# Designing a nanobody against a dephospho-CoA kinase

How does a binder cover a surface where greasy side chains lie next to charged ones? Burying hydrocarbon is generally favorable, but burying a charge is costly unless it finds a partner. That is the problem posed by this site on the GTP-dependent dephospho-CoA kinase from Candidatus Marsarchaeota, and the binder is a 114-residue nanobody. All structures and outcomes here are computed predictions, and none comes from an assay.

Target sequence (possibly one domain of the protein): MPRLVWTLPLKLRPKLARPLDKVYSAHEFEKLISRVNPRRLVTVGDIVTASVIQKGIVPKIGIIDGKTKRERTDINLPFNLKKAKTWNPAGSISLDAIFTLRLLIFKKSPYILFIEGEEDLLTIPALILCPNGYTVCYGQPDMGVVCIKVNKNKRGLALSIFRQMEARLYE

Starting nanobody: QVQLVESGGGLVQAGGSLRLSCAASGSITINRDTGWYRQAPGKQRELVAAINADGDIEYADSVKGRFTLSRDNAKNTVYLQMNSLKPEDTAVYYCNVFRLGYYWGQGTQVTVSS

Folding the sequences together gives this model.
Amino acid sequence: MPRLVWTLPLKLRPKLARPLDKVYSAHEFEKLISRVNPRRLVTVGDIVTASVIQKGIVPKIGIIDGKTKRERTDINLPFNLKKAKTWNPAGSISLDAIFTLRLLIFKKSPYILFIEGEEDLLTIPALILCPNGYTVCYGQPDMGVVCIKVNKNKRGLALSIFRQMEARLYE
Amino acid sequence: QVQLVESGGGLVQAGGSLRLSCAASGSITINRDTGWYRQAPGKQRELVAAINADGDIEYADSVKGRFTLSRDNAKNTVYLQMNSLKPEDTAVYYCNVFRLGYYWGQGTQVTVSS
């Protein structure tokens, strides 16, 4: 059965190289996550997810690389934390990941979502699918952590980016 | 810590060839958007060649037909074969990986003498 993915066209990279919202230093990020409702927090990336869990905060969804998880054993997950897994190839957004993310957003319990592949672009569907008032955080190279409070404008930005991605079928 | 290491630069006469390599280490992979940029003294950094996760390749018009980008996912390395080099190709060449932002290497100097 062919699997549908969207890939990032080369021309879109400069737009995504800019942070999608405010960049938080380590100190600012600690203050932010102490004020955010964890049930409305989505973290994208192993480092961001590990940092909030190490402070005793369990995000609604923590999205991590399943490959990196097996190579890094310093993430201490609560024993009863629910886990899900999906496929998302590097540099892409898969339909599988979109459906899984949608399901987890509407579950009552928090989840760790393990990605077979790479997780960074899943920031985009997280912004599209999460209700207003959710906070989505991801790491920005050499700058810090970017955190976005989901609202109509930020969802619109994420949707405009997704519409520019190119659909492919994988065999 | 993530690191991109370029190699293969040097001095070459016009018409000559060089092969640049960029090896990625740490948690970063090159089987996604990667590429080569260059910066001549006093100029802005410009795209030379880039490849995405699907293998689609884009070349700057100034290098098209002379430069060839390739990728070895098993070695986590991207290559730039530079043929028919011109003095105008003199620059520091940087590789990068895009992952919601650019990860850059330290650069390797290419000098093309007339």

Numbering is sequential along each chain, without an antibody numbering scheme. The target presents a helical stretch bearing L10, R13, L16 and A17, an acidic run from E118 to D120, and a strand carrying E166 and R168. Each round makes substitutions in the nanobody's binding loops (CDRs) and compares the result with the parent sequence, the best design up to that point.

## Round 1

Q: What does Y102→L in CDR3 do to the starting design?

A: Predicted binding is sharply reduced. Binder Y102 rests against target A17, whereas the leucine variant cannot be placed reliably on the target. The broad ring may supply a surface or loop shape that leucine cannot, though this small contact hardly explains so large a loss.

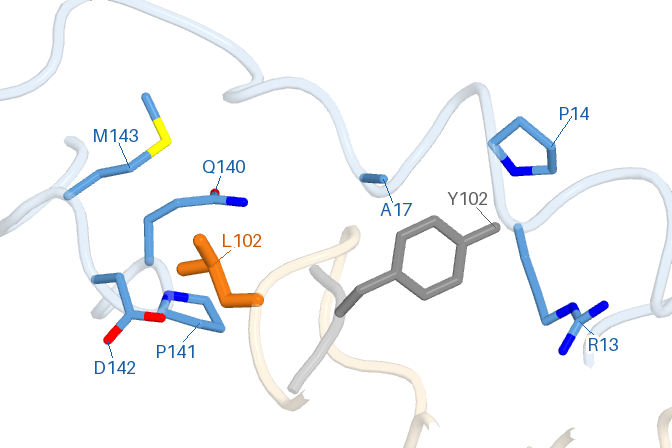
Y102→L laid onto the parent's pose near target R13, A17 and P141, with the old side chain gray, the new one orange and target residues blue. In every panel, a dashed line is a polar contact in that particular model; the text follows the consensus of the predictions, so the two can differ.

## Round 2

Q: How does Y103→I, one position further along CDR3, fare?

A: The modelled interface improves, and I103 enters the parent sequence. Both tyrosine and isoleucine lie against target P141. A compact aliphatic group may suit the nonpolar proline ring, but the contact partner is the same and does not itself explain the gain.

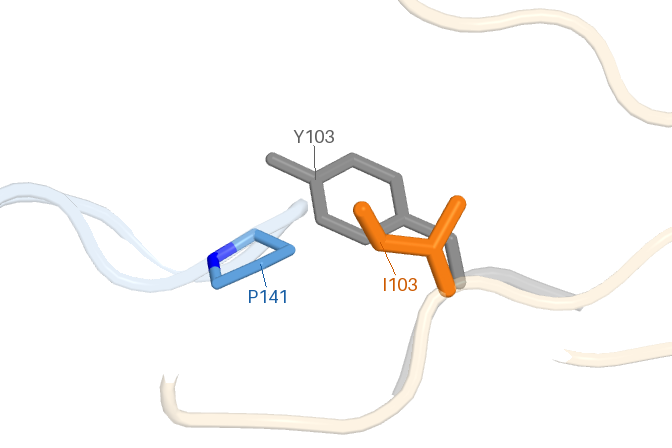
Y103→I beside target P141.

## Round 3

Q: What follows from R32→H in CDR1?

A: A large predicted loss. Binder R32 lies along target A90 and G91 and forms salt bridges with target E118 and D120. With histidine, no dependable pose emerges. Histidine is shorter and mostly neutral, so it probably lacks both the reach and the charge for this acidic patch.

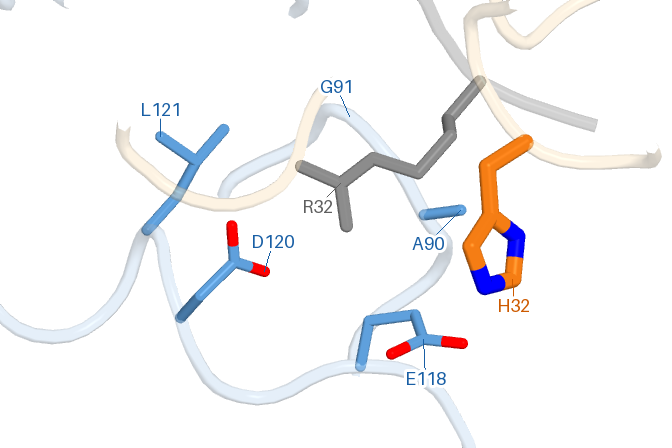
R32→H near target A90, G91, E118 and D120.

## Round 4

Q: What is the effect of F98→L in CDR3?

A: The modelled interface deteriorates badly, so F98 stays. Its ring touches target L8, R13, L16 and A17, of which leucine keeps only L8. The nanobody shifts, bringing binder Y37 and Y102 against target P14 and P19, while binder D54 loses its hydrogen bond to target T7. In this parent, the smaller side chain apparently fails to hold the original placement.

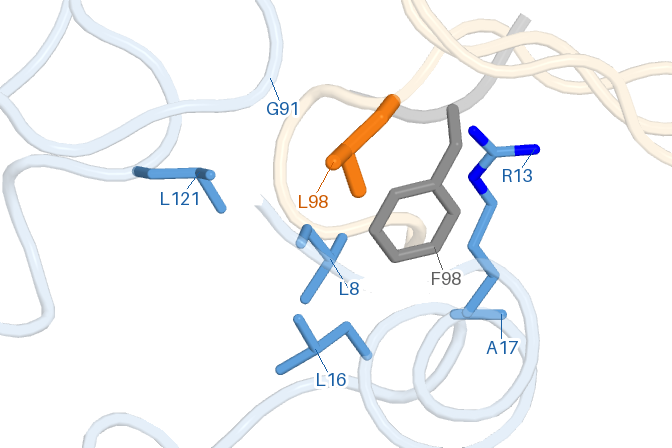
F98→L among target L8, R13, L16 and A17.

## Round 5

Q: How does G101→F in CDR3 affect the design?

A: Predicted binding is greatly reduced. Binder G101 only grazes target L16, A17 and Q140, and the phenylalanine variant has no trustworthy pose. Glycine may let the loop approach closely or bend in a way that a bulky residue prevents.

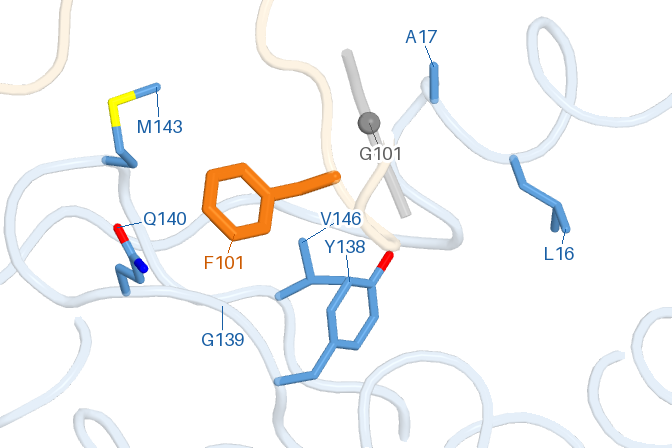
G101→F near target L16, A17 and Q140.

## Round 6

Q: What happens with D54→A in CDR2?

A: It brings a predicted gain, and A54 is carried forward. Binder D54 hydrogen-bonds to target T7 and forms a salt bridge with target R168, but also sits near the negative charge of target E166. Alanine simply rests against T7. Relief from repulsion, and from the cost of stripping water off a carboxylate, plausibly outweighs the lost bonds.

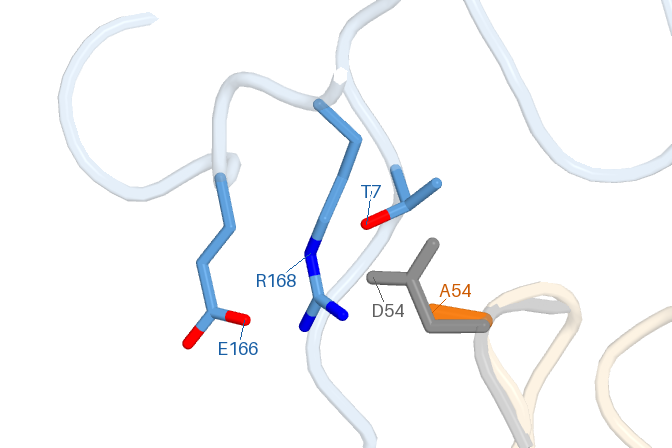
D54→A near target T7, E166 and R168.

## Round 7

Q: Where does N52→G in CDR2 leave the design?

A: Predicted binding is reduced. Binder N52 hydrogen-bonds to the backbone of target L8 and leans on target L10, which glycine merely brushes. Binder D56 now meets L10 and leaves target E166 and R168, giving up a salt bridge. The asparagine amide appears to help position this loop.

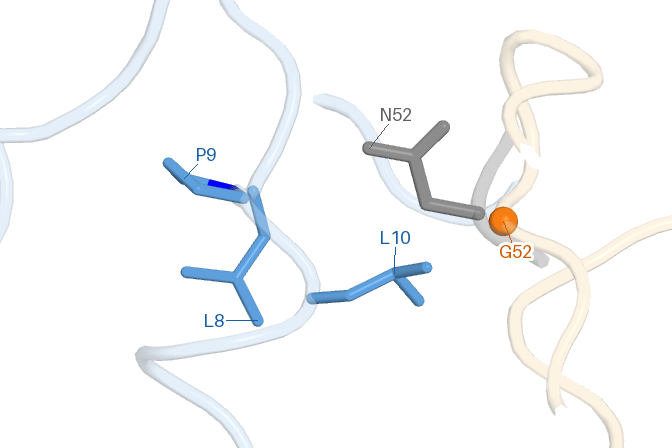
N52→G beside target L8, P9 and L10.

## Round 8

Q: What comes of A53→Y in CDR2?

A: The predicted loss is large. Binder A53 fits against target G91, while tyrosine reaches target P89, A90 and Y170 in a shifted pose. New contacts appear, including a salt bridge from binder D33 to target R13. However, binder R32 leaves target A90 and G91, and binder N52 loses its backbone partner. The ring seems too big for the original arrangement.

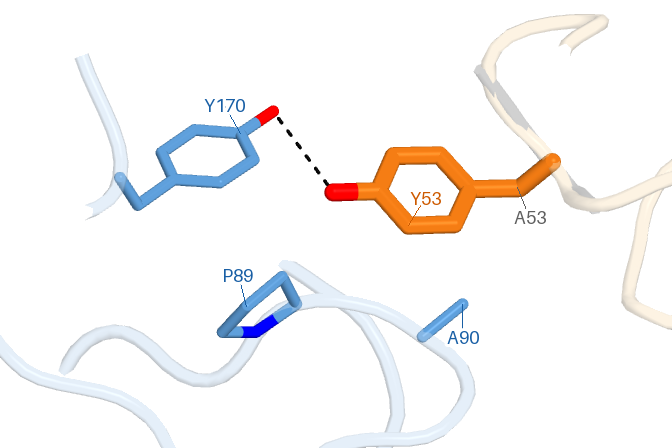
A53→Y near target P89, A90 and Y170, with the old binder laid onto the new pose.

## Round 9

Q: How does N96→S + F98→L, both in CDR3, compare with the parent sequence?

A: Predicted binding is improved, and both substitutions are kept. Neither residue at position 96 makes a lasting target contact. Binder L98 gives up phenylalanine's contact with target L8 but keeps R13, L16 and A17. Binder T29 and A50 gain contacts with target E118 and R13 respectively, and the backbone hydrogen bond of binder L100 moves from target Q140 to D120.

F98→L alone gives a large predicted loss in round 4, so context matters. S96 may help the loop seat leucine, but the parent has also acquired A54, and no single substitution can take the credit.

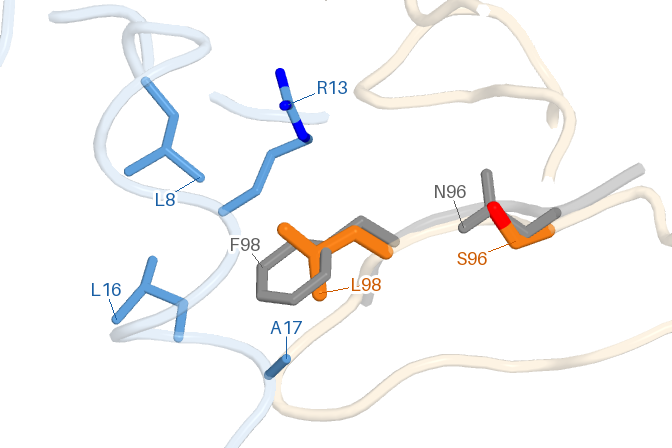
N96→S + F98→L, with target L8, R13, L16 and A17.

## Round 10

Q: What does L98→W do at this CDR3 position?

A: The modelled interface deteriorates severely. Tryptophan keeps target R13 and L16, loses A17, adds L8 and L121, and hydrogen-bonds to the R13 backbone. Meanwhile binder T29, A50 and L100 lose their contacts with target E118, R13 and L16 respectively. The large indole probably makes its own contacts at the expense of its neighbors' fit.

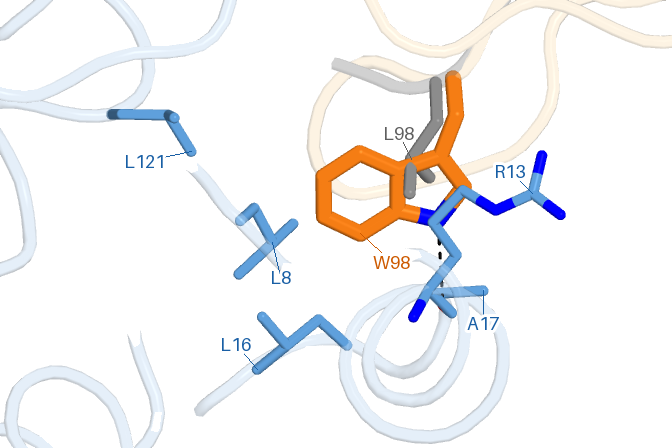
L98→W among target L8, R13, L16 and L121.

## Round 11

Q: What is the result of E58→D in CDR2?

A: Predicted binding is essentially unchanged, and the parent keeps E58. The glutamate forms a salt bridge with target R13, while the shorter aspartate only skims target L10. That bridge seems to contribute little, as is common for ion pairs exposed to water.

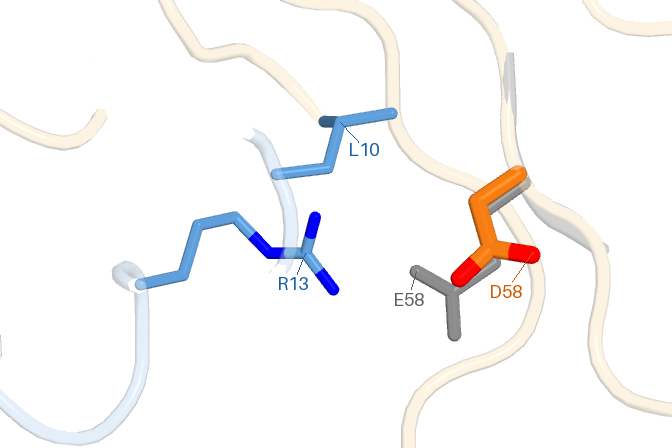
E58→D near target L10 and R13.

## Round 12

Q: How does the design respond to N52→H in CDR2?

A: With a heavy predicted loss. Binder N52 bonds to the target L8 backbone and touches target L10, but the histidine variant finds no reliable placement. Together with round 7, this suggests a need for a small polar group: glycine offers no side chain, and an imidazole ring may not fit.

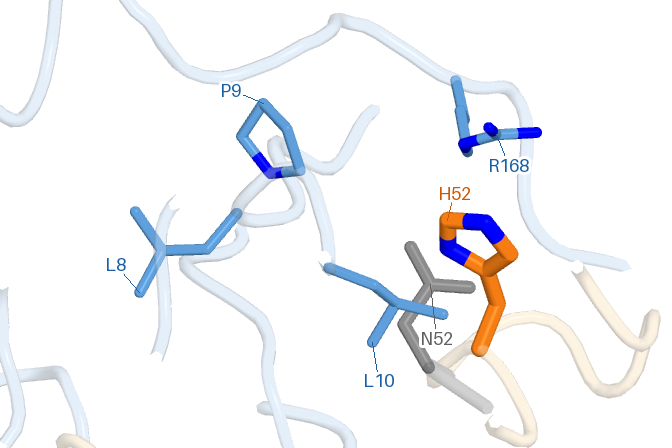
N52→H near target L8, P9, L10 and R168.

## Round 13

Q: What does D56→N + L100→V, in CDR2 and CDR3, produce?

A: Predicted binding is much reduced, and the pose becomes uncertain. In the parent, binder D56 pairs with target R168 despite the nearby E166. Binder L100 nestles among target L16, D120, L121, T123 and Y138. Asparagine removes a charge and valine shortens a hydrophobic anchor, so either or both could be responsible.

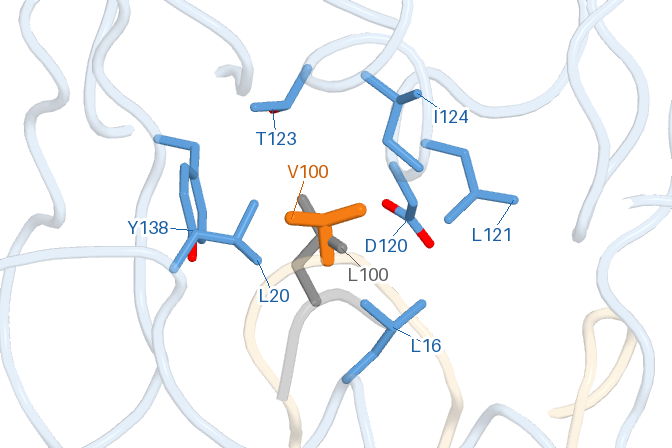
L100→V among target L16, D120, L121, T123 and Y138.

## Round 14

Q: What is the outcome of D33→F in CDR1?

A: The modelled interface deteriorates markedly. Binder D33 makes only glancing contact with target L8, P9, L10 and R13, and no convincing pose is found with phenylalanine. The ring may crowd this stretch, or the negative charge may matter near R13. Light contact need not mean spare room.

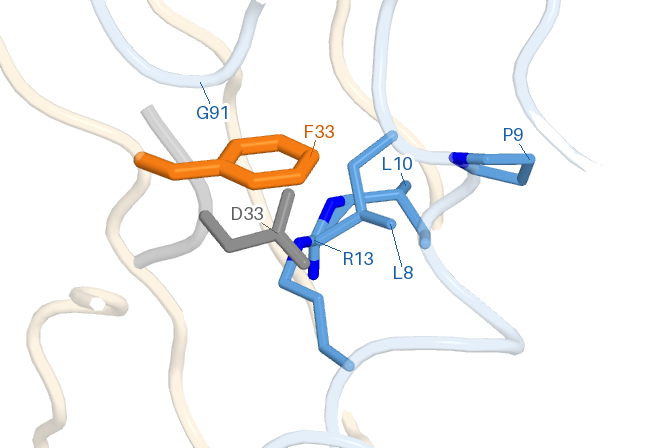
D33→F near target L8, P9, L10 and R13.

## Round 15

Q: How does R99→K in CDR3 turn out?

A: Predicted binding stays about the same, and R99 remains. Arginine forms salt bridges with target E118, E119 and D120. Lysine keeps the bridge to E118 and still lies against D120. A long, positive side chain appears sufficient here, without the full set of bridges.

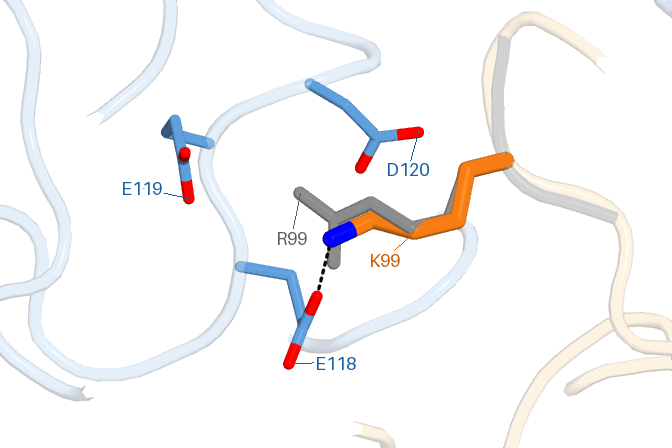
R99→K beside target E118, E119 and D120.

## Round 16

Q: What does R32→M in CDR1 change?

A: Predicted binding is reduced. Methionine touches target G91 and D120 but cannot reproduce arginine's salt bridges to target E118 and D120. Binder L100 trades target L16 for L20 and I124, and binder R99 loses its bridge to target E119. Methionine's length may explain why it fares less badly than histidine, while the loss with both points to the importance of charge.

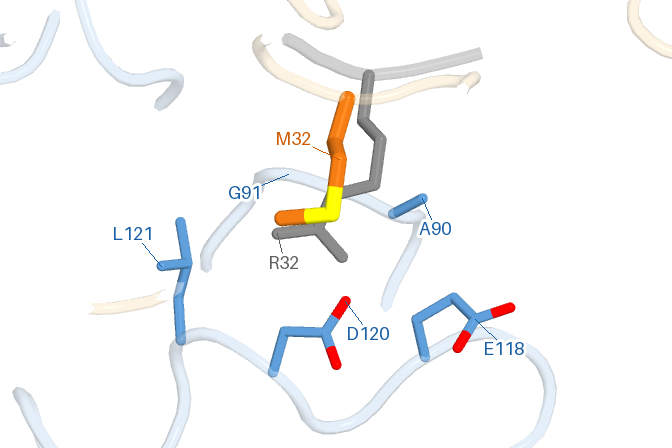
R32→M near target A90, G91, E118 and D120.

## Round 17

Q: What follows from D33→S + L98→Y, in CDR1 and CDR3?

A: A steep predicted loss, with no credible pose. In the parent, binder D33 grazes target L8, P9, L10 and R13, and binder L98 sits against target R13, L16 and A17. Serine removes a charge, while tyrosine adds bulk and a hydroxyl to a largely nonpolar contact. Both positions also fare poorly with other substitutions, so the blame cannot be assigned.

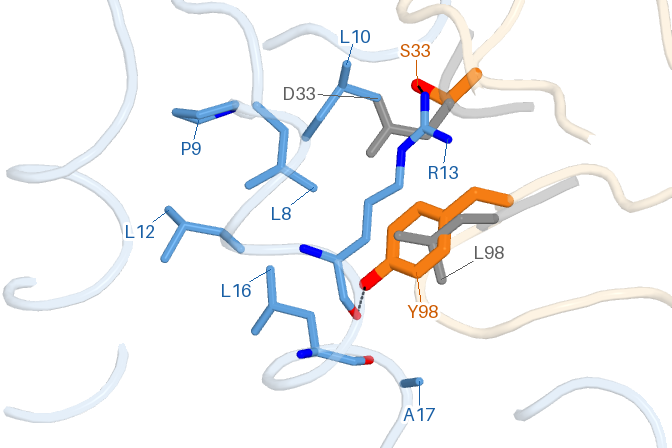
D33→S + L98→Y near target L8, L10, R13, L16 and A17.

## The resulting design

The best design is the parent sequence from round 9, carrying D54→A + N96→S + F98→L + Y103→I. Its interface is confidently modelled, and its predicted binding is greatly improved over the start.

Final nanobody: QVQLVESGGGLVQAGGSLRLSCAASGSITINRDTGWYRQAPGKQRELVAAINAAGDIEYADSVKGRFTLSRDNAKNTVYLQMNSLKPEDTAVYYCSVLRLGYIWGQGTQVTVSS

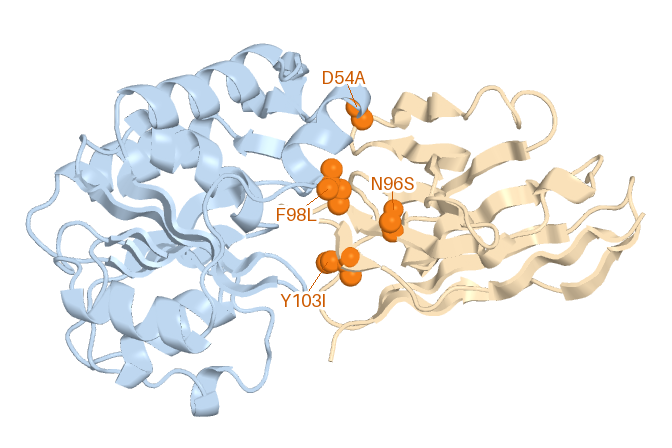
The whole final complex, with the target pale blue, the binder pale orange and side chains that differ from the start as orange spheres.

## What this target wants from a binder

The predictions favor a closely fitted, hydrophobic CDR3. Binder L98 covers target R13, L16 and A17, although leucine is favored only in the design that also has S96 and A54. Binder L100 reaches toward target L121 and Y138, but is never varied alone. Binder G101 allows a backbone hydrogen bond with target L16, tyrosine is preferred to leucine at 102, and isoleucine to tyrosine at 103.

Facing the target's acidic E118 to D120, the models favor long, positive side chains: arginine at binder position 32, and arginine or lysine at 99. In CDR2 they favor asparagine at 52 for the target L8 backbone, alanine at 53, and a small neutral residue at 54 near target E166. Either acid serves at 58.

The predictions argue against removing the charge of binder R32, replacing N52 with glycine or histidine, and adding bulky rings at binder positions 33, 53 and 101 or tryptophan at 98. On this surface, an extra contact is unlikely to pay if it displaces the ones around it.